Designing a minibinder for a Kutzneria anti-sigma factor antagonist

Our target is an anti-sigma factor antagonist from Kutzneria, or possibly one domain of it. Its site is a largely hydrophobic patch of helices and adjoining loops, with some polar and charged side chains.

The target's sequence is: MTDPHSTLEVVREDEEHAVVVRVLGELDMATTPLLAQRLYEAESTVVPPTPVVLDLGRLRFIGSTGLALLIEHHRRCAELGIELRLVADHNAVLKPLHLTSLDTIFTVVPTMRQALDIEG

The starting minibinder, 72 residues long, is: MKKSKKDIADYLIDVFREFLKGPKKKKKSDGLLLAFVILLIYDKYGKDPKNKKIREIFRLIDEYFEYMVKNN

A model of the two together, with the target as the first chain:
């Protein structure tokens, strides 16, 4: 077994009409806690109805713990009156969403432009 | 001889193993069941992150995802 350790970079960018959280690398058991912290922080500072946009477009891998985190934060956003929008356009993210039918629950769009143009 | 009670995690592990053995079953309800189990196991993981059963089920699901991503 020669799998290297996973890494994750999380960057927050506040837009006029959204709080954007951009994620790069691998979202798995080892890296999920970093994203959890950053999503919690974004959600705590957003003024409804401003959405949180989670950009997964540069994510090379999303594991089951990552999906669990997304489920929990989708619920938290709903409780707070905040929309959570996901940006993804590639199989590494879209296939796990489809396999779990979470694509029927989450708001997923292929581009950041589309995520910023949705009426919340 | 009575078997010990299975907790919910044990039931979900069994369901996952059955689901993973038959990846060609493509019901929407199978996907939603997987999502539900992921959420429940994640709650237990937060309380006991070194639990081998919990870590194993996440590993099996991730292996399934990787297989499906590479082969579809």
């Amino acid at each position: 077994m020669t799998d290297p350790h996973s890494t994750l970079e999380v960057v927050r960018e506040d837009e006029e009409h959204a709080v954007v959280v951009r994620v790069l690398g691998e979202l798995d058991m080892a890296t999920t806690p970093l994203l959890a912290q950053r999503l919690y922080e974004a959600e705590s500072t957003v003024v409804p109805p401003t959405p949180v946009v989670l950009d997964l477009g540069r994510l090379r891998f999303i594991g089951s713990t990552g999906l669990a985190l997304l489920i929990e934060h989708h619920r938290r956003c709903a409780e707070l009156g905040i929309e959570l929008r996901l940006v993804a356009d590639h199989n590494a993210v879209l296939k796990p969403l489809h396999l779990t039918s979470l694509d029927t629950i989450f708001t997923v769009v292929p581009t950041m432009r589309q995520a910023l143009d949705i009426e919340g | 001889m009575k078997k010990s009670k299975k907790d919910i995690a044990d039931y979900l592990i069994d369901v996952f193993r059955e689901f993973l053995k038959g990846p060609k079953k493509k019901k929407k309800s199978d996907g939603l069941l997987l999502a539900f189990v992921i959420l429940l196991i994640y709650d237990k993981y937060g309380k006991d992150p070194k639990n081998k059963k919990i870590r194993e089920i996440f590993r099996l699901i991730d292996e399934y995802f990787e297989y499906m991503v590479k082969n579809n």

The binder's second and third helices lie against target Met29 and the stretches around Ser64 and Leu99. Every structure and binding outcome here is a computed prediction rather than a measurement. Each round mutates the current lead, the best binder so far, beginning with the starting design.

Which direction does binding move with leucine 32 to alanine and aspartate 62 to asparagine? Sharply downward, in the prediction. In the current lead, Leu32 touches target Ser101, while Asp62 rests against target Phe61 and Gly63 and hydrogen-bonds to Ser64's backbone and side chain. Negative charge suits the exposed amides at a helix's start, so neutral asparagine may serve poorly there, but the variant cannot be placed reliably.

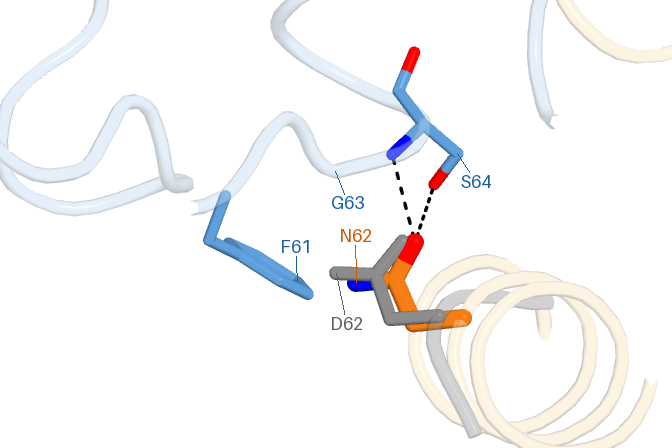
Aspartate 62 to asparagine, with the old side chain gray, the new one orange, and target Phe61, Gly63 and Ser64 blue. Only one of the repeated predictions is pictured each time, with dashes for its possible hydrogen bonds; the text follows the consensus of the predictions, so the two can differ.

Does a variant with leucine 34 to tyrosine, aspartate 62 to isoleucine and phenylalanine 65 to methionine hold on more tightly? Seemingly not; its predicted grip loosens greatly. Originally, Leu34 meets target Thr100, and Phe65 nestles among target residues including Leu67, Pro96 and Leu99. No dependable arrangement emerges, plausibly because both the aromatic ring and the aspartate's hydrogen bonds are gone.

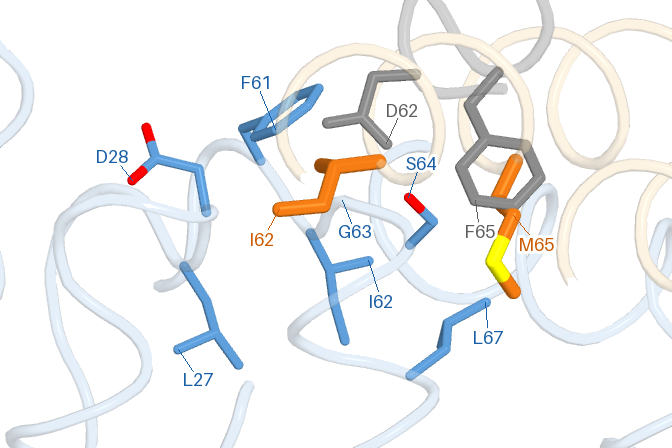
Phenylalanine 65 to methionine and aspartate 62 to isoleucine, overlaid on the earlier pose near target Phe61, Gly63, Ser64 and Leu67.

Do leucine 32 to lysine, leucine 39 to phenylalanine and phenylalanine 58 to alanine weaken or strengthen binding? They weaken it, as modelled. Positions 32 and 39 keep their target partners, Ser101 and Ile71. Phe58, however, covers target Met29, Ser64 and Thr65, whereas alanine only grazes Met29 and Ser64. Binder Tyr45 also leaves Met29, so uncovering that methionine may be the cost.

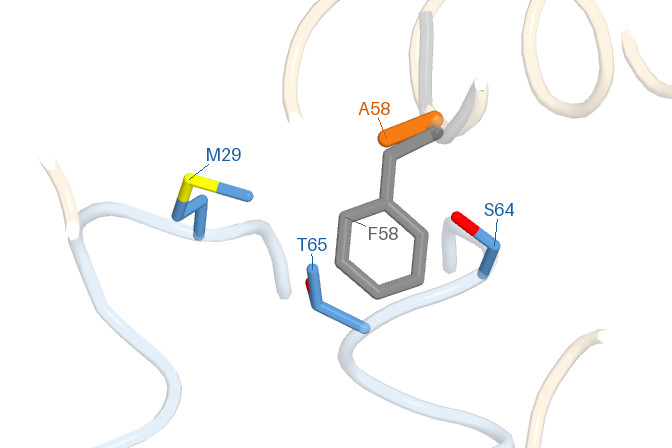
Phenylalanine 58 to alanine, beside target Met29, Ser64 and Thr65.

Should we prioritize a binder with lysine 28 to tyrosine, isoleucine 38 to serine and asparagine 72 to leucine? No; predicted binding falls steeply. Position 28 loses its backbone hydrogen bond to target Ser101, and Ser38 scarcely reaches target Ser64 and Ala68, where isoleucine supplies nonpolar bulk. Although the terminal Leu72 gains a backbone hydrogen bond to target Lys95, the binder shifts, and its Leu34 and Ala35 lose their contacts, suggesting an unseated second helix.

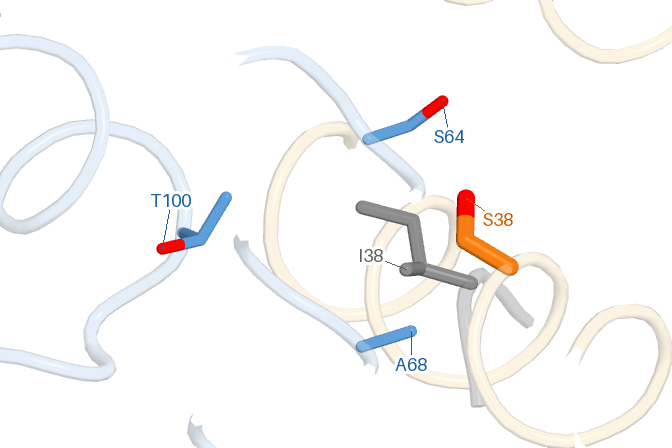
Isoleucine 38 to serine, with target Ser64, Ala68 and Thr100.

Is complex formation favoured or disfavoured by leucine 39 to isoleucine and phenylalanine 65 to leucine? Strongly disfavoured, by prediction. Position 39 still meets target Ile71, but Leu65 merely brushes the hydrophobic surface that the ring covers. New polar contacts, including a salt bridge from binder Asp43 to target Arg75, apparently cannot compensate.

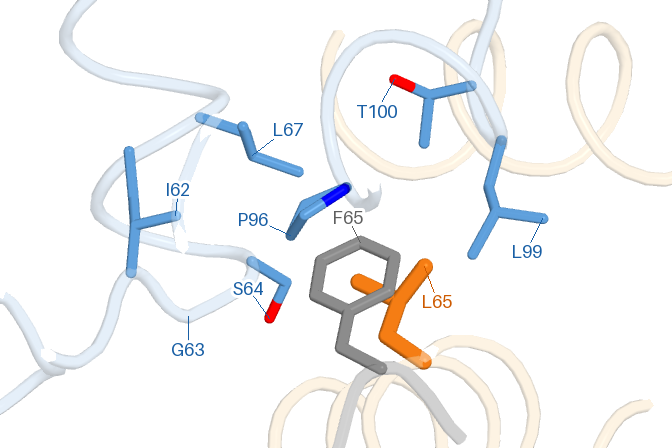
Phenylalanine 65 to leucine, among target Ser64, Leu67, Pro96, Leu99 and Thr100.

Which way does binding move with alanine 35 to arginine, phenylalanine 58 to leucine and aspartate 62 to serine? Far downward, as computed. Arg35 retains contact with target Leu102, and Leu58 with target Met29, though not Thr65. Ser62 still hydrogen-bonds to target Ser64 but leaves Phe61 and Gly63. Those hydrogen bonds alone seem insufficient; lost charge, lost packing or the bulky arginine could each contribute.

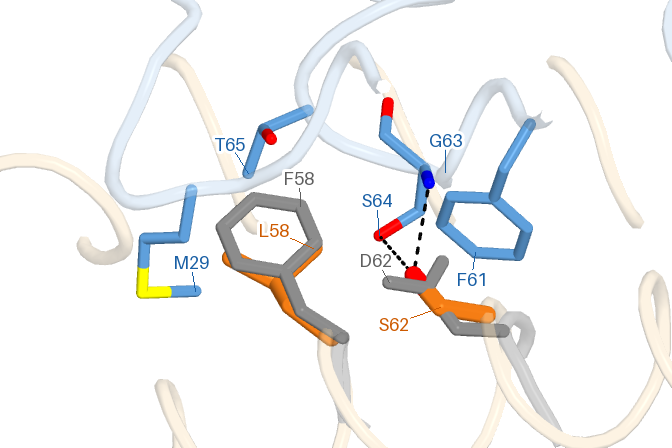
Aspartate 62 to serine and phenylalanine 58 to leucine, near target Met29, Phe61, Ser64 and Thr65.

Does the binder hold on more tightly with leucine 32 to phenylalanine, leucine 39 to tyrosine and tyrosine 64 to alanine? Seemingly not; its modelled grip loosens. The new rings reach further, Phe32 adding target Ile105 and Tyr39 adding target Ala68 and Glu72. Yet position 64 gives up target Leu99, and binder Ile38, Tyr45 and Phe65 each lose some contact, which may outweigh the gains.

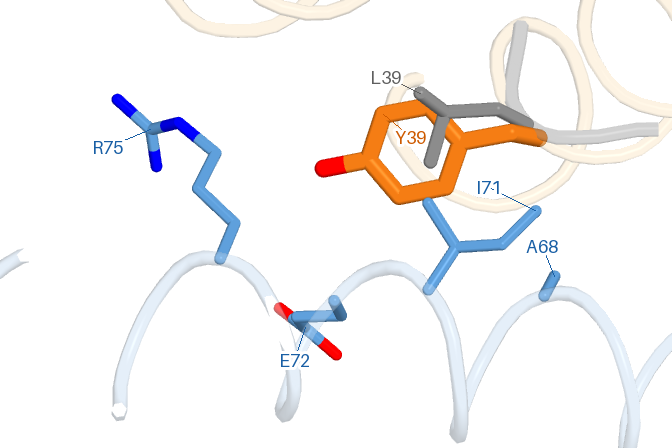
Leucine 39 to tyrosine, beside target Ala68, Ile71, Glu72 and Arg75.

Do tyrosine 42 to methionine and aspartate 62 to leucine weaken or strengthen binding? They are predicted to weaken it greatly. In the current lead, Tyr42 lies against target Ala68, but this variant finds no trustworthy placement. Leucine resembles aspartate in shape, yet its side chain cannot hydrogen-bond to target Ser64, a likely part of the loss.

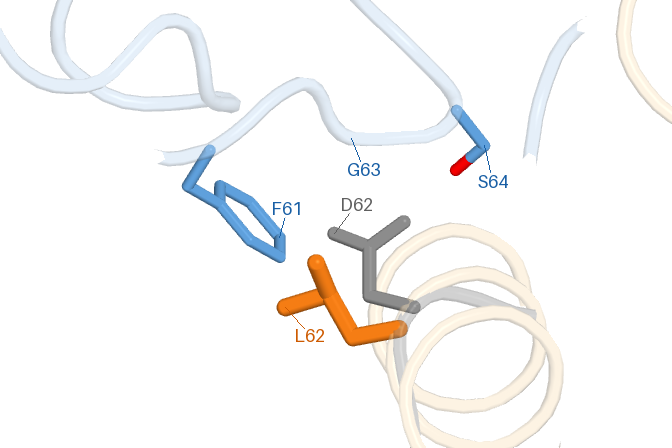
Aspartate 62 to leucine, superimposed on the earlier pose beside target Phe61, Gly63 and Ser64.

Should isoleucine 38 to threonine, phenylalanine 58 to tryptophan and tyrosine 64 to phenylalanine get priority when we choose binders to make? No; expected binding drops sharply. The original residues meet target Ala68, Met29 and Leu99 respectively, among others. Threonine may be too polar or tryptophan too bulky, but the complex is too uncertain for contacts to tell us.

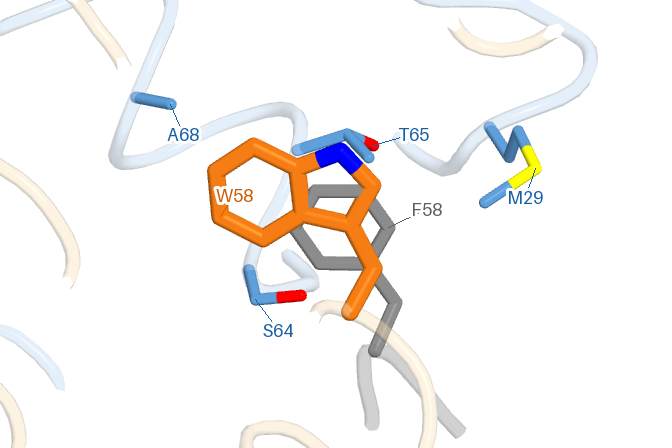
Phenylalanine 58 to tryptophan, with target Met29, Ser64, Thr65 and Ala68.

Is complex formation favoured or disfavoured by glycine 46 to lysine, glutamate 66 to alanine and methionine 68 to glutamate? Favoured, in the prediction, and this variant becomes the current lead. Where glycine has no lasting contact, Lys46 forms a salt bridge with target Glu72. Position 66 lets go of target Phe61, while Glu68 lies against target Lys95 and Leu99, as methionine does. Better charge matching is a reasonable explanation, though no mutation is tested alone.

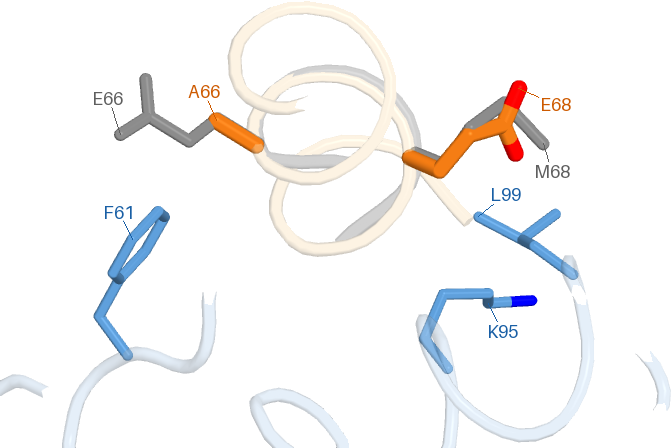
Methionine 68 to glutamate and glutamate 66 to alanine, near target Phe61, Lys95 and Leu99.

Which direction does binding take with leucine 32 to phenylalanine and leucine 40 to glycine? Upward, as modelled, so both mutations join the current lead. Phe32 keeps target Ser101 and extends to Ile105, a suitably nonpolar partner for a ring. Position 40 has no stable target contact either way. Binder Lys28 leaves target Thr104, and binder Asp43 no longer sits near the like-charged target Glu72. Added packing and reduced repulsion may both help, although Phe32's earlier appearance in a losing variant shows that its company matters.

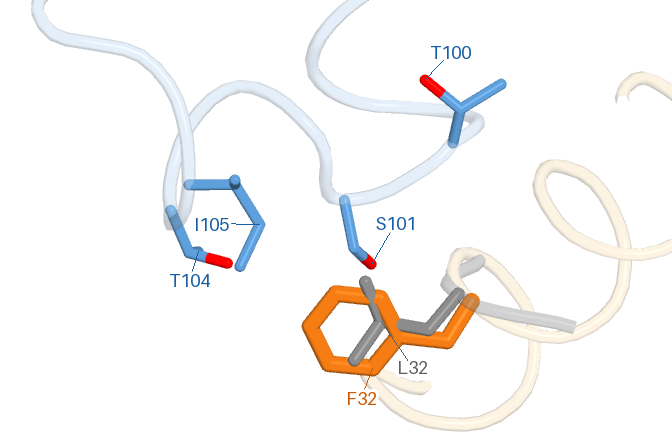
Leucine 32 to phenylalanine, beside target Thr100, Ser101, Thr104 and Ile105.

Does a variant with alanine 35 to leucine and phenylalanine 65 to leucine hold the target more tightly? Seemingly not; its predicted grip stays similar, and the current lead stands. Leu65 keeps target Gly63, Ser64 and Leu99 but loses Leu67, Pro96 and Thr100. Position 35 still touches target Leu102. Gains elsewhere, including a hydrogen bond from binder Tyr42 to target Glu72, may offset the missing ring.

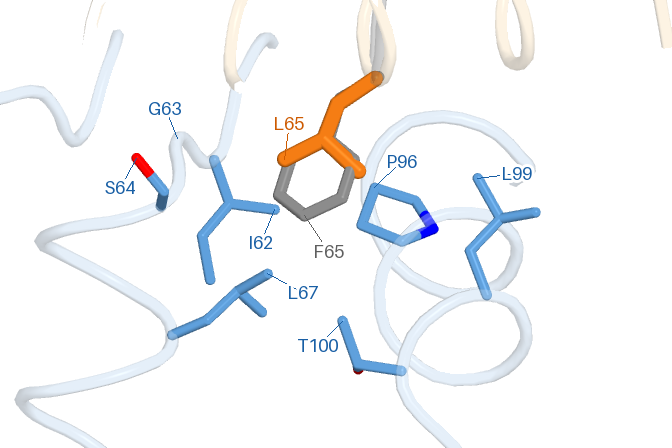
Phenylalanine 65 to leucine, with target Gly63, Ser64, Leu67 and Leu99.

Do isoleucine 8 to lysine and phenylalanine 19 to tryptophan weaken or strengthen binding? They weaken it, by computation. Both sit in the first helix, where neither original residue holds the target. Trp19 just skims target Leu99, and binder Asp43 again approaches target Glu72. That repulsion, or disturbed packing within the binder, could be responsible.

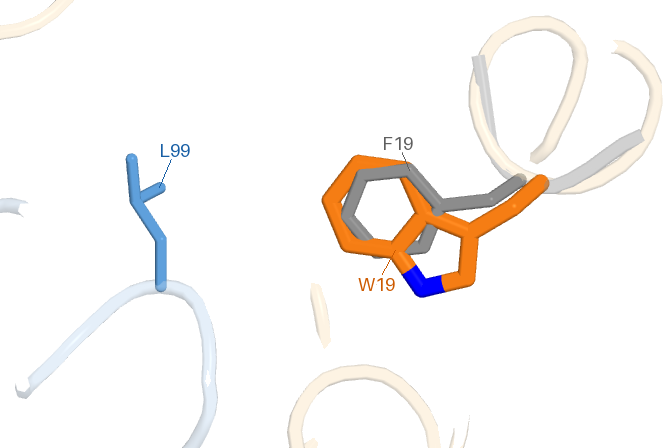
Phenylalanine 19 to tryptophan, with target Leu99.

Should we prioritize phenylalanine 19 to tryptophan paired with glutamate 56 to lysine? No; predicted binding falls. Neither position 19 nor position 56, on the third helix, engages the target consistently before or after, so contacts leave this unexplained. Trp19 is common to this round and the previous one, which makes it a suspect.

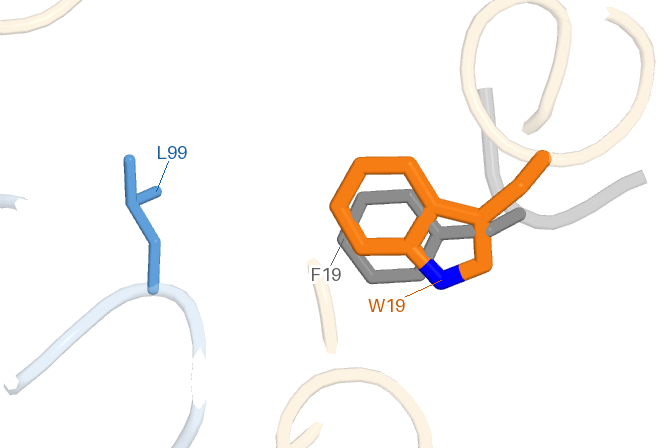
Phenylalanine 19 to tryptophan, shown with the target's Leu99.

Is complex formation favoured or disfavoured by serine 29 to valine and phenylalanine 65 to leucine? Disfavoured, as computed. Position 29, on the second helix, has no lasting target contact in either form. Of the ring's target partners, Leu65 keeps only Leu99. Binder Lys28, Phe32 and Asp62 also lose contacts, suggesting a looser fit across the site.

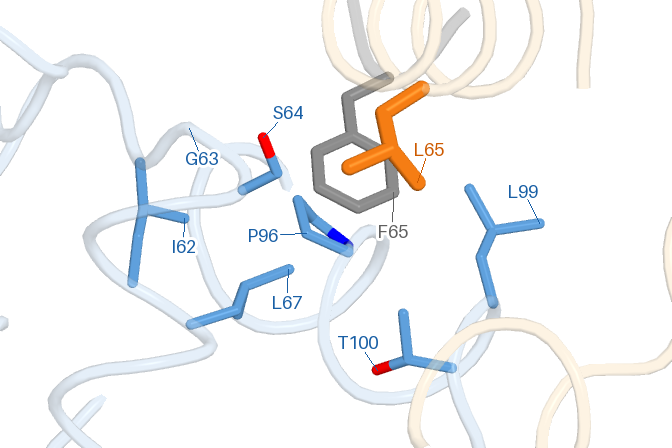
Phenylalanine 65 to leucine, near target Leu67, Pro96, Leu99 and Thr100.

Where does binding move with alanine 35 to leucine, phenylalanine 36 to aspartate and phenylalanine 65 to leucine? Nowhere much; the prediction stays about flat, and the current lead remains. Leu35 keeps target Leu102, and Leu65 retains Gly63, Ser64 and Leu99, with the same gains elsewhere as when this pair appears alone. Adding Asp36, which like Phe36 stays clear of the target, therefore seems to matter little.

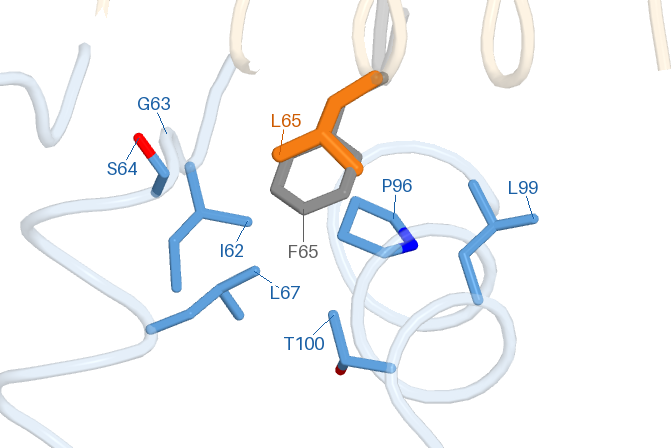
Phenylalanine 65 to leucine, among target Gly63, Ser64, Pro96 and Leu99.

The best design overall thus carries leucine 32 to phenylalanine, leucine 40 to glycine, glycine 46 to lysine, glutamate 66 to alanine and methionine 68 to glutamate. It is predicted to bind far better than the start, with a confidently modelled interface.

Its sequence is: MKKSKKDIADYLIDVFREFLKGPKKKKKSDGFLLAFVILGIYDKYKKDPKNKKIREIFRLIDEYFAYEVKNN

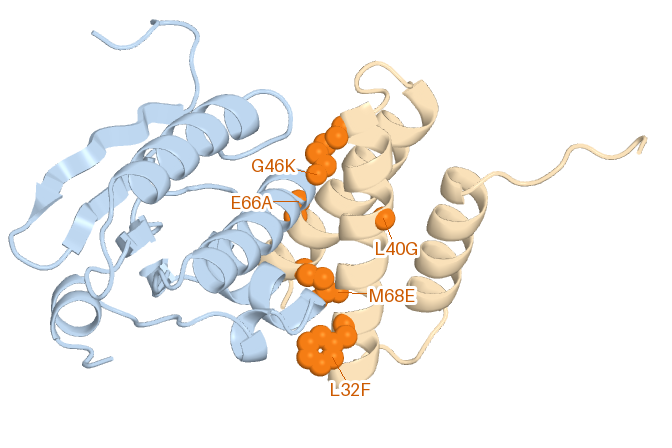
The whole final complex, with the target pale blue, the binder pale orange and the side chains that differ from the start as orange spheres.

What, then, does this target want? On the binder's third helix, the predictions favour Phe58 over target Met29, Asp62 hydrogen-bonded to target Ser64, and Phe65 against target Leu67, Pro96 and Leu99. On the second helix, they favour nonpolar residues such as Ile38 and Leu39 facing target Ala68 and Ile71. Around this core, the preferred design has an aromatic ring at 32 reaching target Ile105, a positive charge at 46 opposite target Glu72, and glutamate at 68 beside target Lys95.

The predictions argue against replacing Asp62 or Phe58, putting a small polar residue at 38, or placing tryptophan at 19. Leucine at 65 breaks even only alongside leucine at 35. Because every round combines mutations, these preferences for individual positions remain inferences.